# Shaping a minibinder against MJ0888

The surface covered on MJ0888, a probable metallo-hydrolase from Methanococcales, is made of loops and parts of helices, with a mix of aromatic, aliphatic and charged side chains. The binder is a helical minibinder of 73 residues.

Target sequence: MILKLNGYGYSSNSYLIIGKKNILIDPGTSGTFNILMEELERNGIKDIDLIINTHCHFDHTSADYLIEEYFNCPTIIEDKEVKHLKNGDEVTVSSLFGAKLNPPKEIIPLSEIEEELKSYGLEIIRTPGHTYGSISIIYENSLITGDTIFAYGVGRWDLPTGDVIQLRNSINLLERIANERNIDKLYPGHGEIGDRMAFSYAKLFI

Starting binder sequence: QKLTPKQEKNRQNFDFDFFLLEMEGQQLLGKMLHDMLTAIANGGGKEDFRKVVRKFQKKFAALFEEFIDDVFQ

Structure prediction before any mutation:
Amino acid sequence: MILKLNGYGYSSNSYLIIGKKNILIDPGTSGTFNILMEELERNGIKDIDLIINTHCHFDHTSADYLIEEYFNCPTIIEDKEVKHLKNGDEVTVSSLFGAKLNPPKEIIPLSEIEEELKSYGLEIIRTPGHTYGSISIIYENSLITGDTIFAYGVGRWDLPTGDVIQLRNSINLLERIANERNIDKLYPGHGEIGDRMAFSYAKLFI
Amino acid sequence: QKLTPKQEKNRQNFDFDFFLLEMEGQQLLGKMLHDMLTAIANGGGKEDFRKVVRKFQKKFAALFEEFIDDVFQ
């Protein structure tokens, strides 16, 4: 089960995978942390076992340390993104938001835990382009896509570590996987939950 | 580039708010495409397309006004 949370103001959408482990994908901004906590409480969520970031951008990650502090859980991010999250450097685009990123204390590189995530039903796909360490996640018949593809658009490729060729290749890969796996829902980092028509709409922009 | 403090603030607002505008504009355009394709699937004609266009013209105008207001606060 995937629960859509957050997505207010400047924040990314957050997704909670409820299963063998409670896994929070992209906690969003610290500015919407109280809203996220109210949503978790309303849904009876008492524990978060893991945080996974789809990429290091501030609007997805700035609440990582708050969730960590409250639930005592680690943050997982793709290996290439670890240094950027730790340092809050220009790749996180925190300056665009007029803020300094306060990183979580416990960061686990994705490569160190990927097999364990698979045992929880999560399959990781490297989908660079929005950032060079962006990932997407298969869970059951759904794709959590971060900022690679949205219901009605695609992520930017003009920010640090972004690349339009990588983004196009990643979106094409996701389309092939969605067809092969009969994926029926896309859970993007911003905007509405989508479906496979997102791949048709993406061709307008990339 | 040597901007005054006011000009620098407007430029910072522009950079951030244009980032949001681009994302929201893409999604509006995708929704418009969806509505047009739905109209075709339902047997719609020229006037049904015009209704979709008029609907999204209003939405784009509102989006641009919000952007302008946010840049020049």
């Amino acid at each position: 089960m995937i629960l859509k949370l957050n997505g207010y103001g400047y924040s990314s959408n957050s997704y909670l995978i409820i299963g063998k482990k409670n896994i929070l994908i992209d906690p969003g901004t610290s500015g919407t942390f109280n809203i996220l906590m109210e949503e978790l409480e309303r849904n009876g969520i008492k524990d978060i076992d893991l945080i996974i970031n789809t990429h290091c951008h501030f609007d997805h990650t700035s609440a990582d340390y708050l969730i960590e502090e409250y639930f005592n859980c680690p943050t997982i991010i793709e290996d290439k993104e670890v240094k950027h999250l730790k340092n809050g450097d220009e790749v996180t685009v925190s300056s665009l938001f007029g803020a300094k990123l306060n990183p979580p204390k416990e960061i686990i590189p994705l490569s160190e835990i990927e097999e364990e995530l698979k045992s929880y039903g999560l399959e990781i796909i490297r989908t660079p382009g929005h950032t060079y360490g962006s990932i997407s996640i298969i869970y059951e018949n759904s794709l959590i896509t971060g900022d690679t593809i949205f219901a009605y658009g695609v992520g930017r490729w003009d920010l640090p570590t972004g690349d339009v060729i990588q983004l196009r290749n990643s979106i094409n890969l996701l389309e092939r996987i969605a067809n092969e796996r009969n994926i029926d829902k896309l859970y993007p980092g911003h905007g509405e939950i989508g479906d496979r028509m997102a791949f048709s709409y993406a061709k307008l922009f990339i | 580039q040597k901007l005054t403090p006011k000009q620098e603030k407007n430029r910072q607002n522009f950079d951030f708010d244009f980032f949001l505008l681009e994302m929201e504009g893409q999604q509006l355009l995708g929704k418009m495409l969806h509505d047009m394709l739905t109209a075709i699937a339902n047997g719609g004609g020229k006037e049904d397309f015009r209704k979709v266009v008029r609907k999204f013209q209003k939405k784009f105008a509102a989006l641009f006004e919000e952007f302008i207001d946010d840049v020049f606060q």

All structures and binding effects described here are computed, not measured. Each step mutates the current lead, meaning the best design so far, and is judged against it.

## Step 1: K31→G

Q: The starting binder has no reliable placement on the target, so its contacts are unknown. What happens when its K31, in helix 1, becomes glycine?

A: The mutation is predicted to be deleterious and is dropped. Placement stays uncertain, so contacts offer no explanation, though glycine may destabilize the helix.

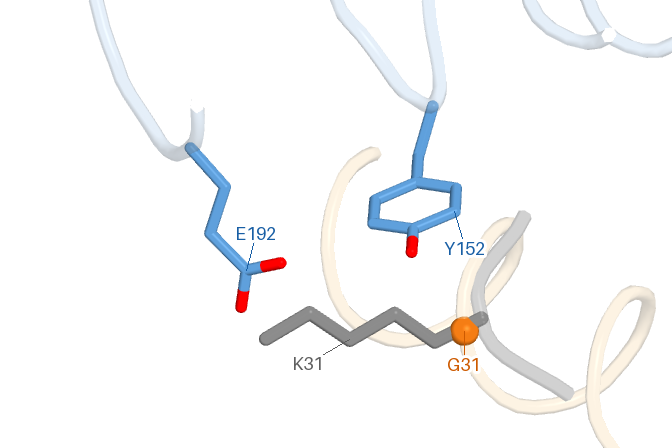
Binder K31→G near target Y152 and E192, with the old side chain gray, the new one orange and target residues blue. In every panel, a dashed line is a polar contact in that particular model; the text goes by what most predictions agree on, which may be fewer bonds.

## Step 2: L33→F

Q: Binder L33, in helix 1, also has no assignable contacts. Does a larger, aromatic phenylalanine matter here?

A: The change is predicted to be neutral. The binder still lacks a dependable position, and the start remains the current lead.

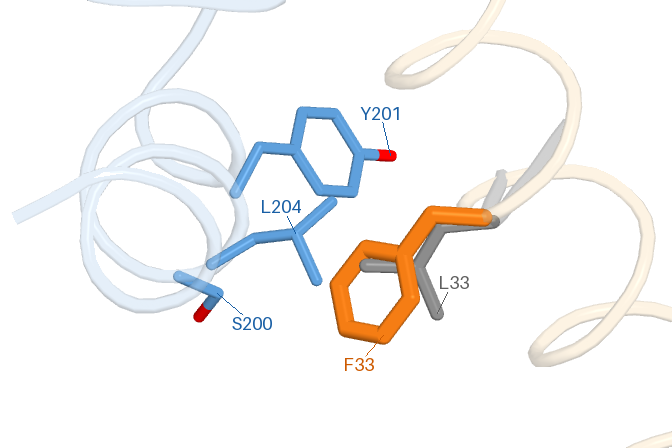
Binder L33→F near target S200, Y201 and L204.

## Step 3: F16→L

Q: What if binder F16, another helix 1 residue with unknown contacts, becomes leucine?

A: The modelled interface improves, and this variant becomes the current lead. The binder now has a defined position, with L16 against target Y10 and F97. Leucine probably fits beside these rings more easily than a bulky, rigid phenylalanine.

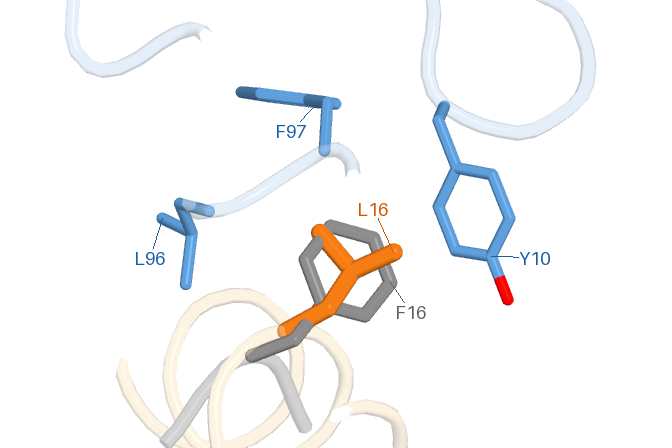
Binder F16→L with target Y10, L96 and F97.

## Step 4: L33→G

Q: Binder L33 now rests on target L204. What does removing its side chain do?

A: The predicted effect is neutral, and leucine stays. G33 makes no lasting contact, while binder F19 gains one with target L159. The contact with L204 appears dispensable.

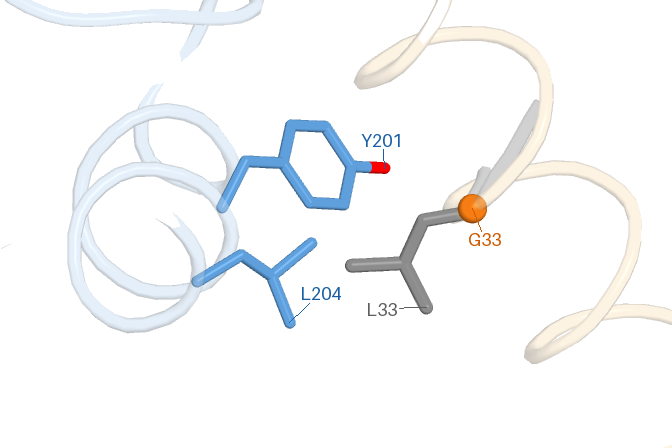
Binder L33→G with target Y201 and L204.

## Step 5: D17→E

Q: Binder D17, in helix 1, hydrogen-bonds to target Y10. How does the longer glutamate compare?

A: The modelled interface is about as good as before, so D17 is retained. E17 makes the same bond, and binder F19 picks up target L159. Either acid seems able to reach the tyrosine.

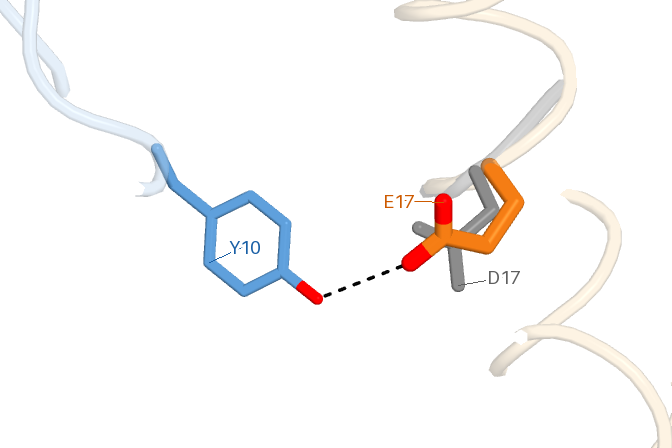
Binder D17→E with target Y10.

## Step 6: E8→K

Q: Binder E8, early in helix 1, has no persistent target contact. What follows from reversing its charge?

A: The reversal is predicted to be neutral and is not kept. K8 finds no partner either, probably because it lies outside the interface.

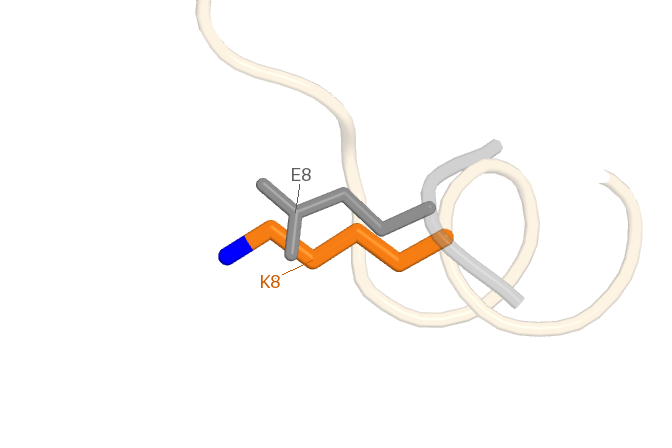
Binder E8→K, with no target residue close enough to draw.

## Step 7: E22→H and Q26→K

Q: In helix 1, binder E22 forms a salt bridge with target R156. Binder Q26 lies against target G153 and F205 and hydrogen-bonds to the backbone of V154. What if they become histidine and lysine?

A: The modelled interface deteriorates sharply, and both mutations are discarded. The binder can no longer be placed reliably. Removing an acid and adding a positive charge near R156 plausibly disrupts both polar links, but the two effects cannot be separated.

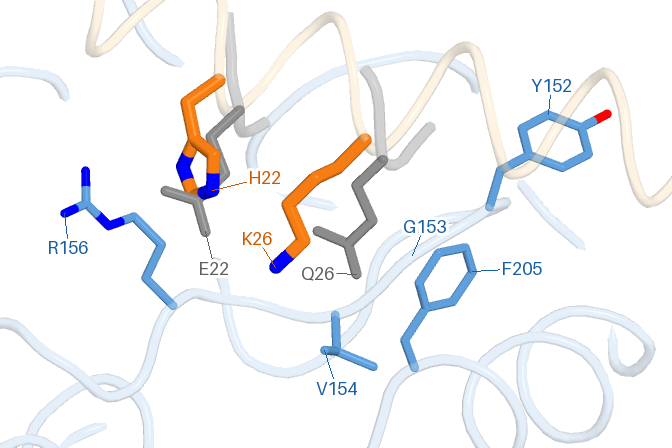
Binder E22→H and Q26→K with target Y152, G153, V154, R156 and F205.

## Step 8: L20→F

Q: Binder L20, in helix 1, sits against target Y10. How does phenylalanine fare there?

A: It is predicted to be strongly beneficial and joins the current lead. F20 contacts both target Y10 and F97, and binder F19 gains target L159. The broader ring likely fills space between the target's aromatics that leucine leaves open.

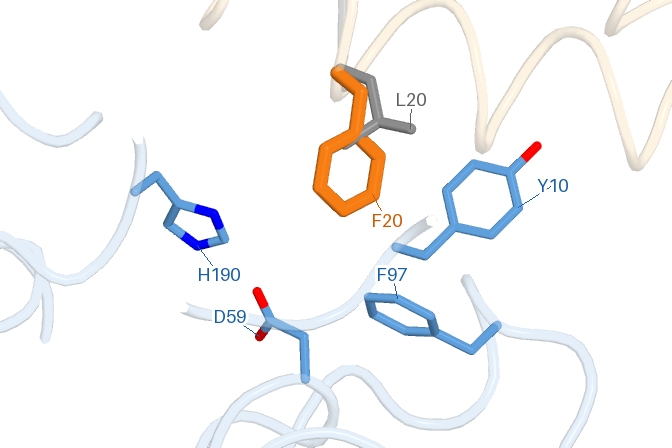
Binder L20→F with target Y10, D59, F97 and H190.

## Step 9: F19→W and L29→A

Q: In helix 1, binder F19 contacts target L96, R156 and L159, while binder L29 meets target F205. What comes of enlarging the first and shrinking the second?

A: Together the mutations are predicted to be deleterious, and neither is kept. W19 adds target F97 to the existing contacts, while A29 loses F205. Crowding by tryptophan, lost packing at position 29, or both could be responsible.

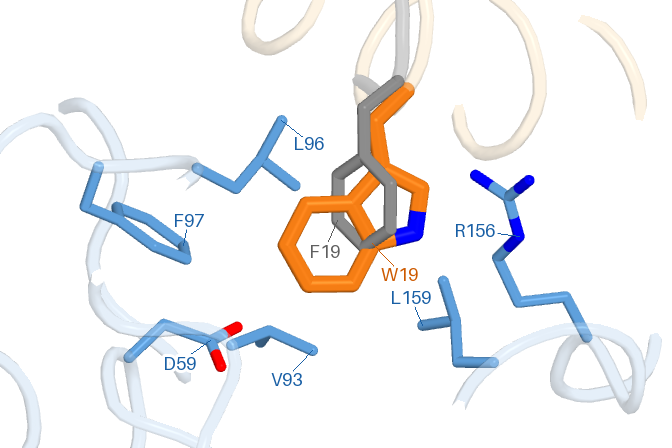
Binder F19→W with target D59, V93, L96, F97, R156 and L159.

## Step 10: D15→Y

Q: Binder D15, in helix 1, only grazes target L96. Does tyrosine behave differently?

A: The prediction is neutral, leaving the current lead unchanged. Y15 also just brushes L96, suggesting that this position is too peripheral to bury a ring.

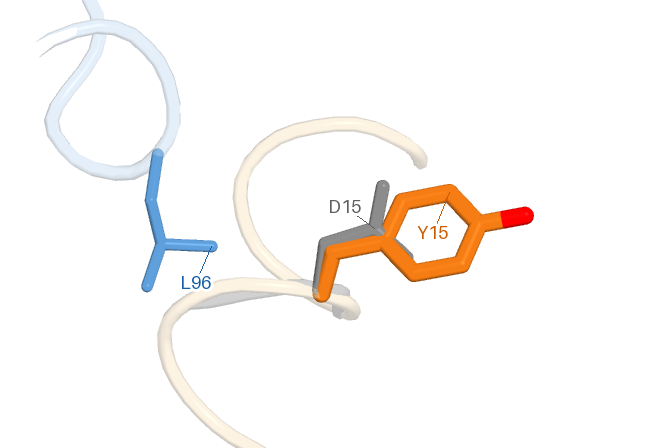
Binder D15→Y with target L96.

## Step 11: D17→A and E66→K

Q: Binder D17 leans on target Y10 and hydrogen-bonds to it, while binder E66, in helix 2, has no regular target partner. What happens with alanine and lysine in their places?

A: The modelled interface improves, and both mutations are carried forward. A17 and K66 touch Y10 only lightly, but binder D70 now hydrogen-bonds to it, and binder Q27 bonds to the backbone of target H190. Removing two acids may let the helices settle differently, although neither mutation can be credited alone.

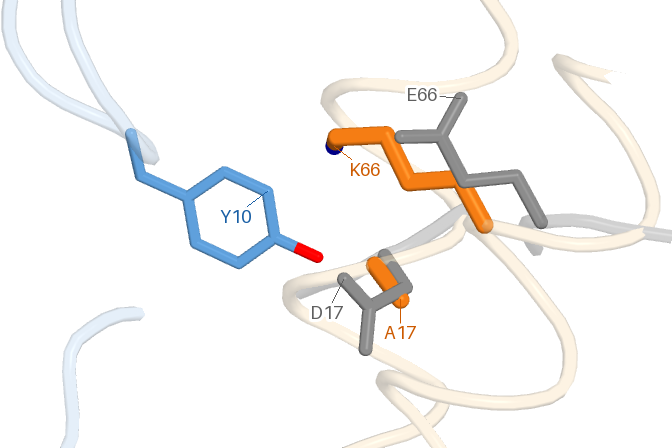
Binder D17→A and E66→K with target Y10.

## Step 12: L29→V

Q: In the current lead, binder L29 only skims target F205. What does the shorter, branched valine do?

A: The swap is predicted to be neutral, so leucine remains. V29 sits more fully against F205, but either aliphatic side chain seems adequate.

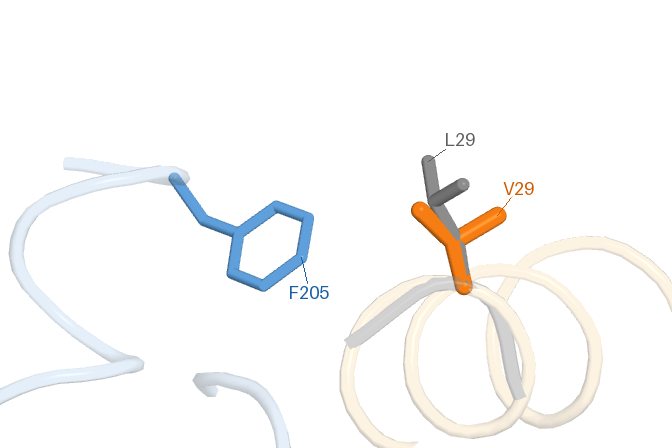
Binder L29→V with target F205.

## Step 13: K66→R

Q: Binder K66 makes glancing contact with target Y10. How does arginine, also positive, compare?

A: The modelled interface holds about level, and lysine stays. R66 has no sustained target contact, which suggests that the light touch on Y10 contributes little.

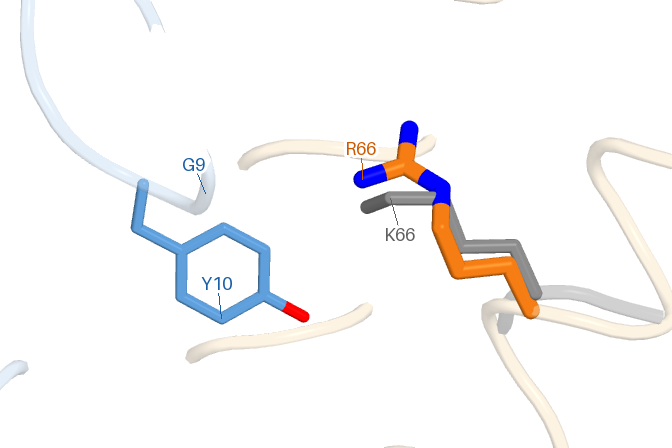
Binder K66→R with target G9 and Y10.

## Step 14: A17→I and K31→Y

Q: Binder A17 brushes target Y10, while binder K31 lies along target Y152 and forms a salt bridge with E192. What if they become isoleucine and tyrosine?

A: The pair is predicted to be strongly deleterious and is rejected. The binder's placement becomes uncertain. Tyrosine cannot supply the salt bridge, and isoleucine may crowd Y10, so either mutation could be the cause.

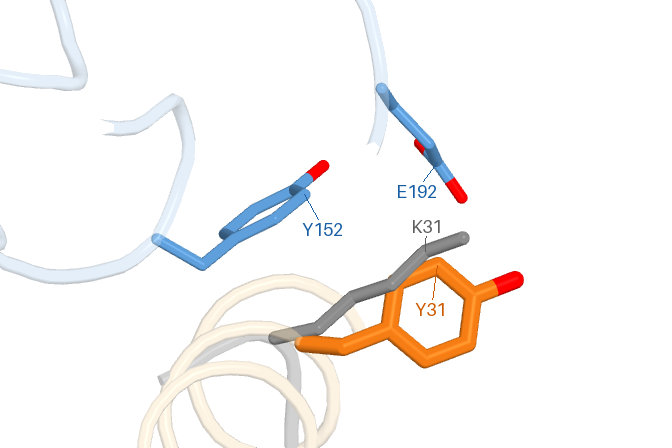
Binder K31→Y with target Y152 and E192.

## Step 15: L16→Y

Q: Binder L16 nestles among target Y10, L96 and F97. What is the effect of tyrosine here?

A: The modelled interface deteriorates greatly, so L16 is retained. Y16 touches the same three residues, but binder Q27 loses its bond to the backbone of target H190. A ring here may push the helix out of position, which would also fit the poorer result with phenylalanine.

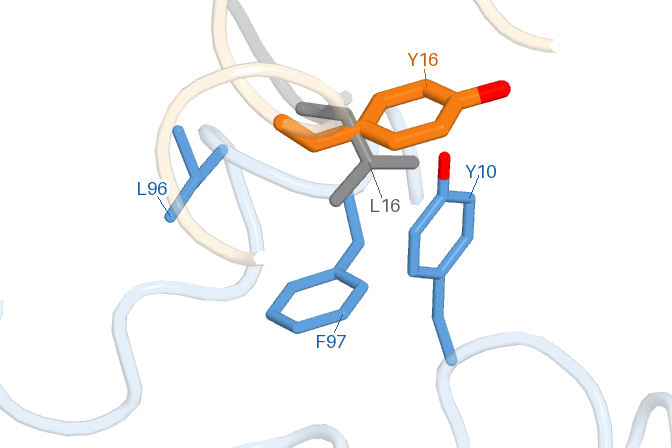
Binder L16→Y with target Y10, L96 and F97.

## Step 16: L33→A

Q: Binder L33 still rests on target L204. What does trimming it to alanine do?

A: The mutation is predicted to be beneficial and is adopted. A33 hardly reaches L204, so contacts do not explain the gain. Alanine may shed unneeded bulk while supporting the helix better than glycine, but the neutral glycine and phenylalanine results come from different backgrounds.

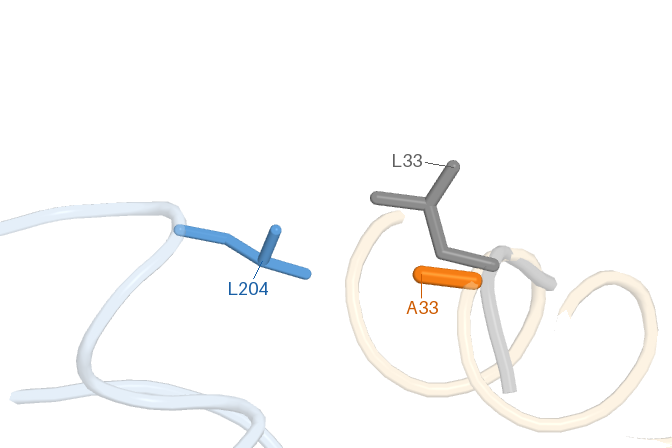
Binder L33→A with target L204.

## The resulting design

The best design overall carries F16→L, D17→A, L20→F, L33→A and E66→K. It is predicted to be far better than the start, and its interface is modelled with confidence.

Final binder sequence: QKLTPKQEKNRQNFDLAFFFLEMEGQQLLGKMAHDMLTAIANGGGKEDFRKVVRKFQKKFAALFEKFIDDVFQ

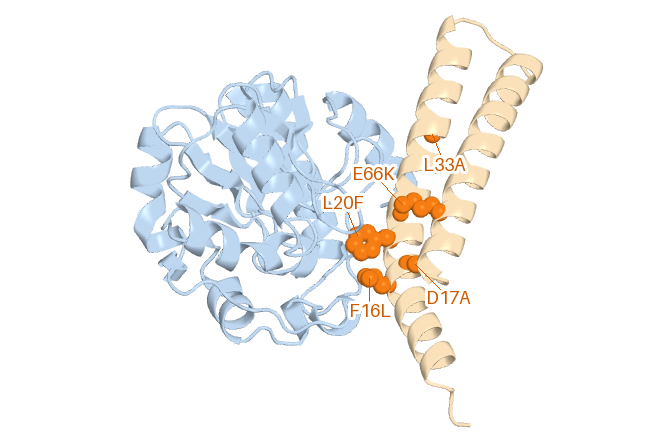
The whole final complex, with the target pale blue, the binder pale orange and side chains that differ from the start as orange spheres.

## What this target wants from a binder

The predictions favor a hydrophobic cluster on binder helix 1, with side chains sized to each position. Leucine suits position 16, against target Y10, L96 and F97, whereas phenylalanine suits position 20, against target Y10, D59 and F97. Binder F19 extends the cluster to target L96, R156 and L159.

Further along, the favored design pairs charges and hydrogen-bonds to loop backbones. Binder E22 provides an acid for target R156, and binder K31 a base for target E192. Binder Q26 and Q27 bond to the backbones of target V154 and H190, and a medium aliphatic residue at binder position 29 meets target F205.

Other contacts appear in the model but are untested by mutation: binder M23 with target F150 and H190, binder H34 with target Y152 and Y201, and binder D70 with target Y10. At the edges, the predictions favor binder A33, and A17 together with K66.

They disfavor phenylalanine or tyrosine at binder position 16 and glycine at 31. They also disfavor three combinations, each judged only as a pair: H22 with K26, W19 with A29, and I17 with Y31.